The target is L-aspartate dehydrogenase from Acinetobacter baumannii.

Target sequence: MKKLMMIGFGAMAAEVYAHLPQDLQLKWIVVPSRSIEKVQSQVSSDIQVISDIEQCDGTPDYVIEVAGQAAVKEHAQKVLAKGWTIGLISVGTLADSEFLVQLKQTAEKNDAHLHLLAGAIAGIDGISAAKEGGLQKVTYKGCKSPKSWKGSYAEQLVDLDHVSEPTVFFTGTAREAAMKFPANANVAATIALAGLGMDETMVELTVDPTINKNKHTIVAEGGFGQMTIELVGVPLPSNPKTSTLAALSVIRACRNSVEAIQI

Starting nanobody, numbered sequentially along the chain: QVQLVESGGGLVQAGGSLRLSCAASGSTDSIEQMGWYRQAPGKERELVAAILVATGSTYYADSVKGRFTISRDNAKNTVYLQMNSLKPEDTAVYYCAAYLGEDGRLYWGQGTQVTVSS

Folding the sequences together gives this model.
Amino acid sequence: MKKLMMIGFGAMAAEVYAHLPQDLQLKWIVVPSRSIEKVQSQVSSDIQVISDIEQCDGTPDYVIEVAGQAAVKEHAQKVLAKGWTIGLISVGTLADSEFLVQLKQTAEKNDAHLHLLAGAIAGIDGISAAKEGGLQKVTYKGCKSPKSWKGSYAEQLVDLDHVSEPTVFFTGTAREAAMKFPANANVAATIALAGLGMDETMVELTVDPTINKNKHTIVAEGGFGQMTIELVGVPLPSNPKTSTLAALSVIRACRNSVEAIQI
Amino acid sequence: QVQLVESGGGLVQAGGSLRLSCAASGSTDSIEQMGWYRQAPGKERELVAAILVATGSTYYADSVKGRFTISRDNAKNTVYLQMNSLKPEDTAVYYCAAYLGEDGRLYWGQGTQVTVSS
Repeated sequence: MKKLMMIGFGAMAAEVYAHLPQDLQLKWIVVPSRSIEKVQSQVSSDIQVISDIEQCDGTPDYVIEVAGQAAVKEHAQKVLAKGWTIGLISVGTLADSEFLVQLKQTAEKNDAHLHLLAGAIAGIDGISAAKEGGLQKVTYKGCKSPKSWKGSYAEQLVDLDHVSEPTVFFTGTAREAAMKFPANANVAATIALAGLGMDETMVELTVDPTINKNKHTIVAEGGFGQMTIELVGVPLPSNPKTSTLAALSVIRACRNSVEAIQI
Repeated sequence: QVQLVESGGGLVQAGGSLRLSCAASGSTDSIEQMGWYRQAPGKERELVAAILVATGSTYYADSVKGRFTISRDNAKNTVYLQMNSLKPEDTAVYYCAAYLGEDGRLYWGQGTQVTVSS
């Protein structure tokens, strides 16, 4: 029986907890101090609810983050300093190059491992593999309806009320896109870090009046040839602002931590 | 819902400095990022600087890097833009923006005019 530490206990975390593999037991939950009493009342007294990983009364076999960018900034380095392995879903924090270098150095020093989870997209293993044979170009294409772009920076770049056909309104680097379109930051960072990096990965954002679901397309070119991956996402029923695939990717990471065959 | 109020704009000679302020009020607990955009006549509104509220990490456009500094007062939900070595090309209406993760929207202030004379 392997032991899990979970950083966060919101809607995604609850979905993950409900679907944990039988060979992985939740033993520690990390939440802000103000949330400890509430979260403790919602879980078995056998689970230690803490606000700082230094308060952990044992050694986790795996740590997963399902809390957001602030939690990554607060806890990830401390986990790595313990020599533990952590899977991150809030990958957008690693767009900060200094923070990424800091985490990498801490992990190397302590023989720890940082797993960047795919989140709302797929094909990360393919992009990472392609990099071994020379990766030349990676483009992420994000496509949403006019209604879905309302309230974002897109309103300053295109007249969302009068779009009659698919229109590309933004082209830039993954770094630029992550800052201008924070809702796309985790996706942009995940693709960039698997491949060419934040400053060399191109992002193209499209408004399309003919669709009603968000579409992610990744195009990668290199010595291996060309790869195109297209995903049409569905929101998580318990939290419409979260992708179902993002929650499933965390569940997959938990299963891989205990399974003899890992894919 | 948040309200953003900018202040600190004005007329300044090239090479001078200004400090912009933006106070956020309302449902501020959901703010994940604050930033400054600018819009010159006939141009698109562009991101100048941003700060992630939870971590303090900052981002700057290349055109202002090294000259402008964004900072935040955690207790007051206020962000500042210190603008040094100002150039005529920096002349624009500067807008404060806040990204609320809860609803996925950017909220804008009314804007403050910065005019840099040669």

All structures and effects described here come from a structure prediction model, not from measurement, and may not reflect real binding.

## Mutant 1: S57D

For the S57D variant, the predicted binding affinity improves. Ser57, in the binder's CDR2, hydrogen bonds to Asp96 of the target, whereas Asp57 forms a salt bridge with the target's Arg175. The charge pairing probably more than repays the lost hydrogen bond. This mutant becomes the running best.

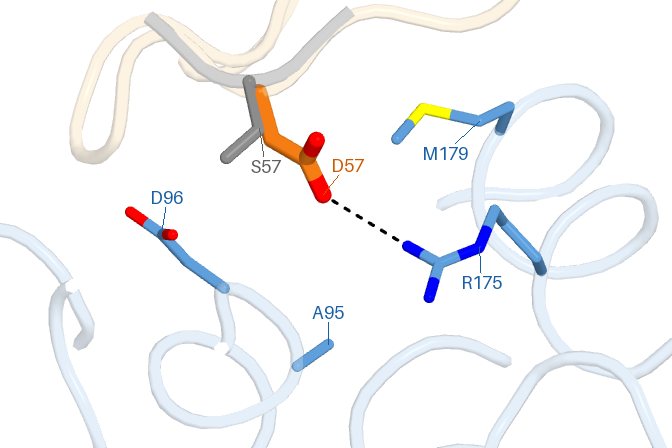
S57D near target Asp96 and Arg175, with the old binder overlaid on the new pose; the old side chain is gray, the new one orange and target residues blue. Here and below, any dashes link polar atoms that lie close in one sampled model; a bond that most other predictions lack is treated as absent in the text.

## Mutant 2: L106M

L106M seems to diminish predicted affinity sharply. Leu106, in CDR3, makes a backbone-to-backbone hydrogen bond with the target's Gly151 and rests against its Tyr153. With methionine, the model cannot place the binder reliably. The longer side chain may fit poorly here, but there are no dependable contacts to confirm this. Leu106 stays.

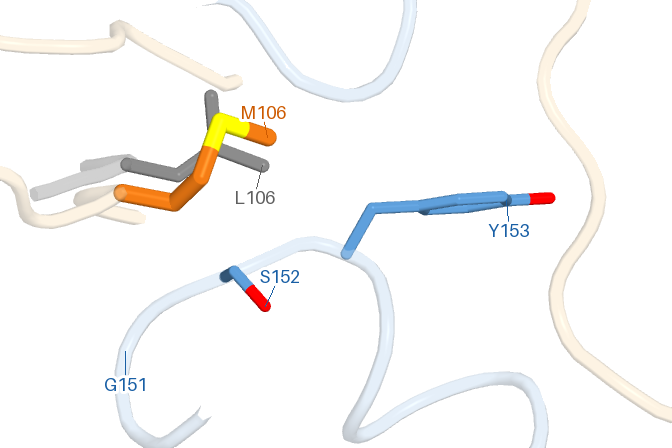
L106M with target Gly151, Ser152 and Tyr153.

## Mutant 3: L100D and G104N

With L100D and G104N, the binder's modelled engagement with the target likely intensifies. Both sites are in CDR3. Position 100 has no persistent target contact as either leucine or aspartate. Gly104 grazes the target's Lys241, and Asn104 grazes Gly151 as well. Such faint contacts do not explain the gain, and neither replacement can be credited alone. Both are carried forward.

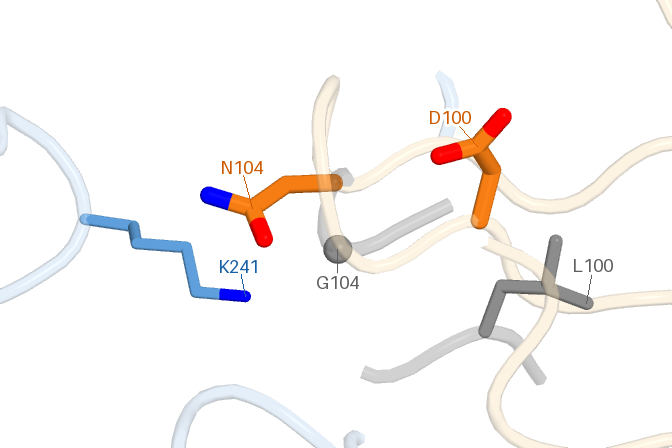
L100D and G104N with target Lys241.

## Mutant 4: D57Y

D57Y is evaluated for its effect on binding, and the predicted call is favorable. In the running best, the binder's Asp57 lies close to the like-charged Asp96 of the target. Tyr57 removes that repulsion, lays its ring against target Asp96 and Met179, and hydrogen bonds to Arg175. A neutral aromatic residue with a polar tip plausibly suits this mix of acidic, basic and nonpolar neighbors.

The binder's Thr55 also leaves target Lys73, hydrogen bonds to Asp96 and packs against Asp96 and Phe99. Tyr57 joins the running best.

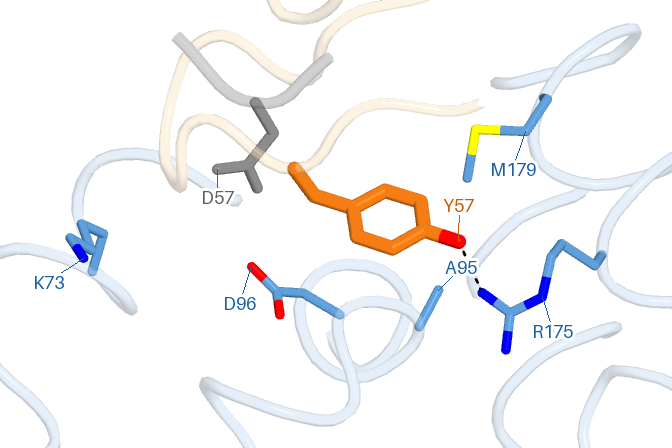
D57Y with target Asp96, Arg175 and Met179.

## Mutant 5: Y99S

Computationally, the binder carrying Y99S binds far less favorably than the running best. Tyr99, in CDR3, covers the target's Pro182 and Ala183, and the serine mutant has no trustworthy bound arrangement. Aromatic rings stack well on proline, and serine is probably too small and polar to substitute. Tyr99 is retained.

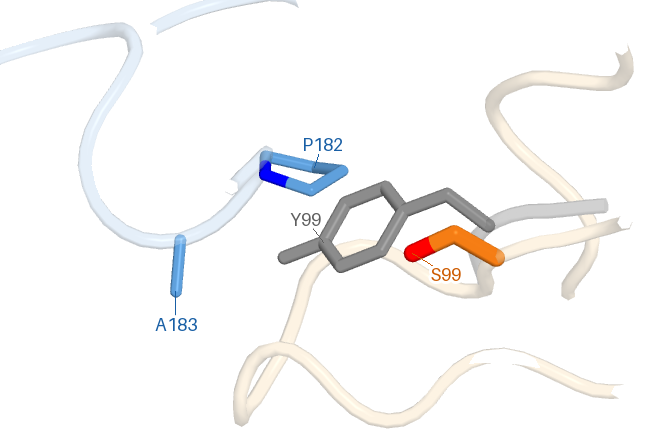
Y99S with target Pro182 and Ala183.

## Mutant 6: D103S

D103S on the binder leaves predicted binding about flat against the running best. Aspartate and serine at this CDR3 position both only brush the target's Lys241, which suggests that the negative charge contributes little despite the nearby lysine. The running best is unchanged.

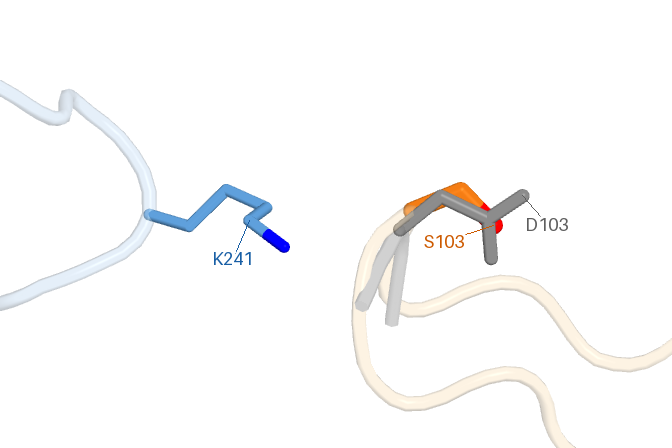
D103S with target Lys241.

## Mutant 7: T55V and Y57H

For the variant with T55V and Y57H, the computed affinity declines steeply. The model finds no convincing complex. Valine lacks the hydroxyl with which the binder's Thr55 can bond to target Asp96. Histidine is shorter than Tyr57 and may fail to bridge target Asp96, Arg175 and Met179. Either CDR2 replacement, or both, could be responsible, and neither is kept.

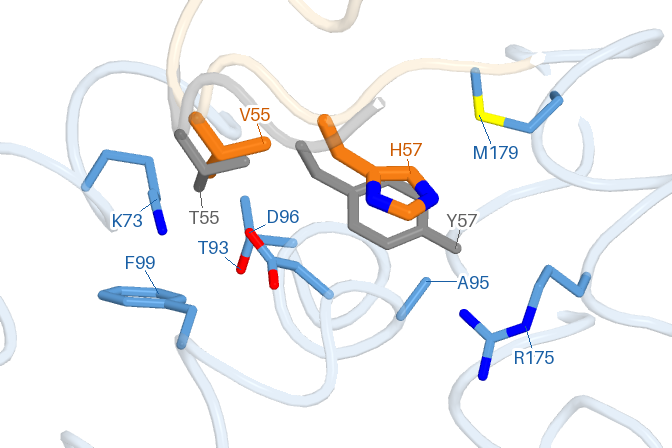
T55V and Y57H with target Asp96, Phe99, Arg175 and Met179.

## Mutant 8: L106S

L106S seems to enhance predicted affinity. Ser106 keeps the backbone hydrogen bond to target Gly151 but gives up the leucine's packing on Tyr153. Elsewhere, the binder's Asn104 gains a hydrogen bond to the backbone of target Lys241. Its Gln33 trades a hydrogen bond to the target's Met179 backbone for packing against Met179 and Pro182.

Since serine fares better than leucine, and methionine much worse, a small side chain may let CDR3 settle more comfortably. This mutant becomes the running best.

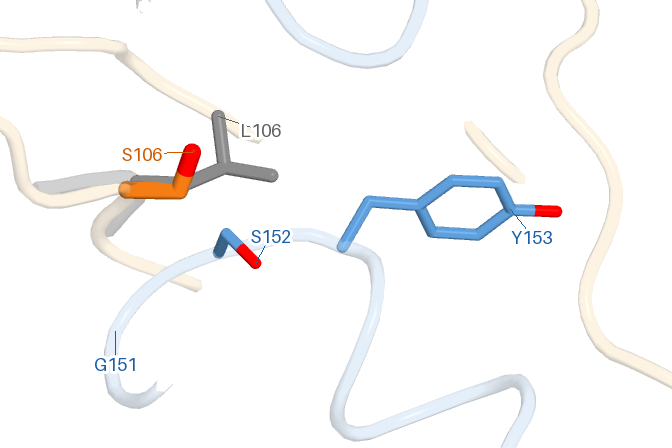
L106S with target Gly151, Ser152 and Tyr153.

## Mutant 9: Q33V and D103W

With Q33V and D103W, modelled engagement with the target likely fades considerably. Gln33, in CDR1, lies against the target's Met179 and Pro182, while the shorter valine reaches only Pro182. Trp103, like the aspartate, merely skims target Lys241. The binder's Ala50 takes over from Leu47 in touching Met179, and Asn104 loses its bond to Lys241. This mutant alone cannot separate the two replacements, and both are dropped.

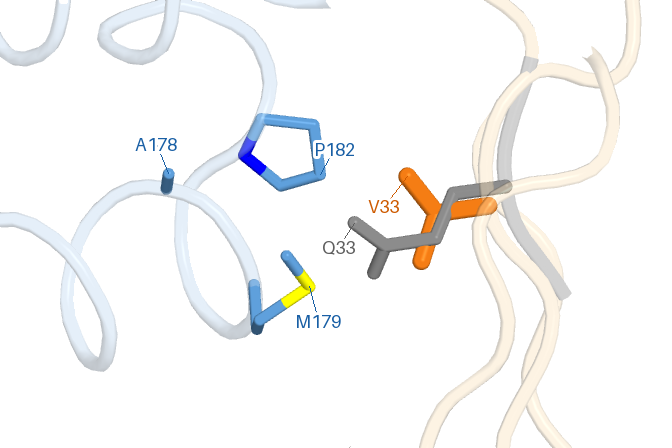
Q33V with target Ala178, Met179 and Pro182.

## Mutant 10: Q33V

Q33V is evaluated alone, and the predicted call is strongly unfavorable. Val33 holds no lasting contact with the target. The binder also loses the hydrogen bonds from Arg45 to target Gln156 and from Asn104 to Lys241, along with the packing of Leu47 on Met179. Glutamine's reach seems to help seat the wider interface, and its loss could account for the previous result. Gln33 stays.

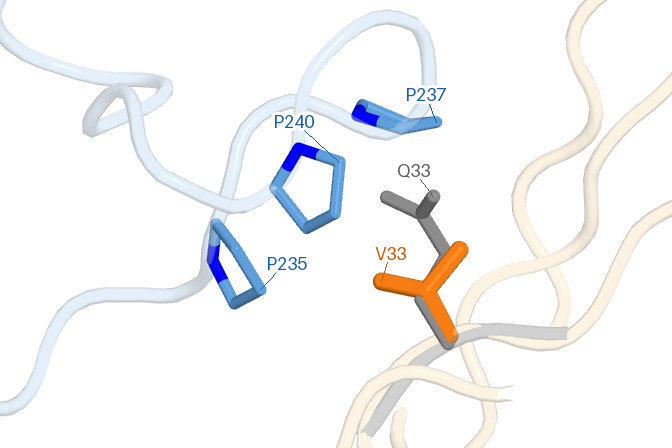
Q33V with target Pro235, Pro237 and Pro240, the old binder overlaid on the new pose.

## Mutant 11: Y99S

Computationally, Y99S, now made alongside Ser106, binds much less favorably than the running best. The tyrosine's packing on target Pro182 and Ala183 is removed, and again no reliable complex emerges. Ser106 apparently cannot compensate for the missing ring, so Tyr99 remains.

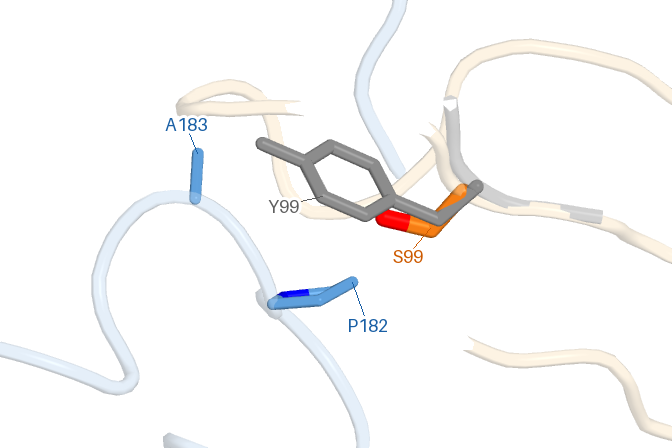
Y99S with target Pro182 and Ala183, the variant overlaid on the earlier design's pose.

## Mutant 12: D103W

D103W on the binder leaves expected binding roughly level with the running best. Trp103 stays at the fringe of target Lys241. The binder's Tyr37 gains a hydrogen bond to the backbone of target Lys180, while Asn104 and Ser106 lose theirs to Lys241 and Gly151. These shifts may offset one another. The result further implicates Q33V in mutant 9, and Asp103 is kept.

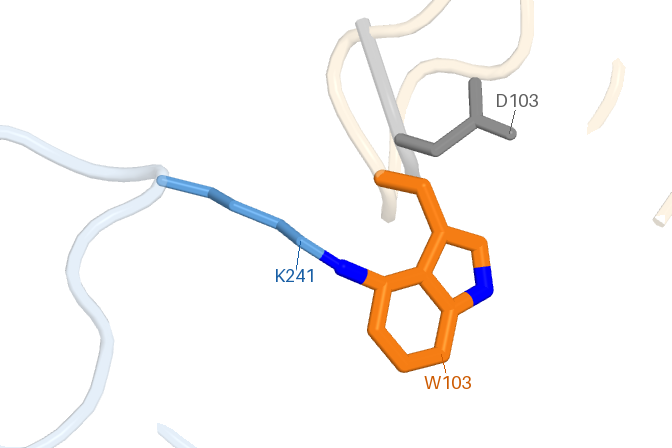
D103W with target Lys241.

## Mutant 13: Y99S and D103W

For the variant with Y99S and D103W, the predicted affinity falls greatly. Ser99 still touches target Pro182 but not Ala183, and Trp103 makes only glancing contact with Lys241. The binder's Asn104 loses its bond to Lys241 and packs on Ala183, while Gln33 hydrogen bonds to the target's Met179 backbone. Given the single mutants, the missing tyrosine ring is the probable cause. Neither replacement is adopted.

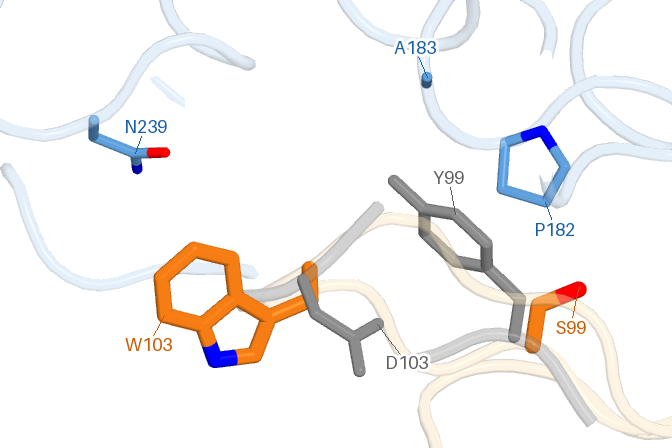
Y99S and D103W with target Pro182, Ala183 and Asn239.

## Mutant 14: E32L and T55R

E32L and T55R together seem to diminish predicted affinity severely. In the running best, Glu32 of CDR1 rests on the target's Gln69, and Thr55 sits against its Asp96 and Phe99. The mutant cannot be positioned with confidence. Arginine may be too bulky for the threonine's site, or leucine may suit polar Gln69 poorly, but the effects cannot be separated. Both replacements are discarded.

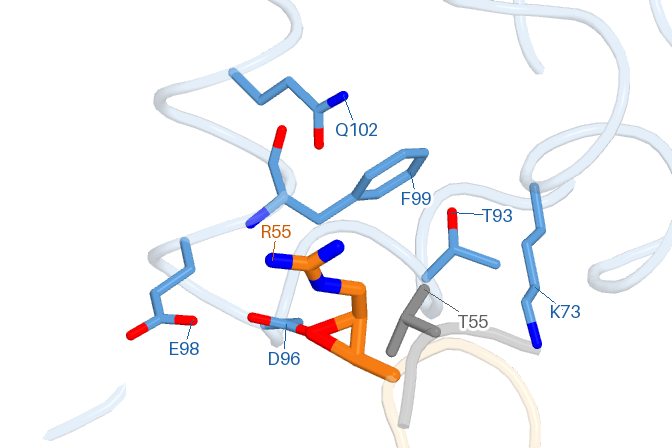
T55R with target Lys73, Asp96 and Phe99.

## The best design and what the target favors

The best design is mutant 8, which differs from the start by S57Y, L100D, G104N and L106S. It is predicted to bind far better than the starting nanobody, with a confidently modelled interface.

Final sequence: QVQLVESGGGLVQAGGSLRLSCAASGSTDSIEQMGWYRQAPGKERELVAAILVATGYTYYADSVKGRFTISRDNAKNTVYLQMNSLKPEDTAVYYCAAYDGEDNRSYWGQGTQVTVSS

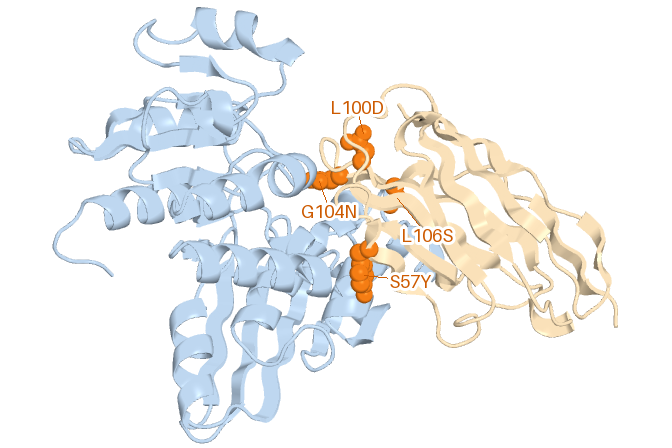
The final complex, with the target in pale blue, the binder in pale orange and side chains that differ from the start as orange spheres.

The predictions favor a binder that covers the target's helical surface from Arg175 to Ala183. This calls for an aromatic ring at binder position 99, over Pro182 and Ala183, and the reach of glutamine at 33, against Met179 and Pro182. Between target Asp96 and Arg175, tyrosine is the best residue tried at 57. Beside it, the small, hydrogen-bonding Thr55 appears well suited, although it was never replaced alone.

In CDR3, the predictions favor a small residue at 106, near target Gly151, and the pairing of Asp100 with Asn104. Position 103 tolerates serine or tryptophan without gain. The binder's Leu47, Leu52 and Tyr59 also contact target Met179, and its Tyr37, Arg45 and Trp108 meet Tyr153, but these positions are untested.

The replacements to avoid, according to the predictions, are valine at 33, serine at 99, methionine at 106, and the combinations T55V with Y57H and E32L with T55R.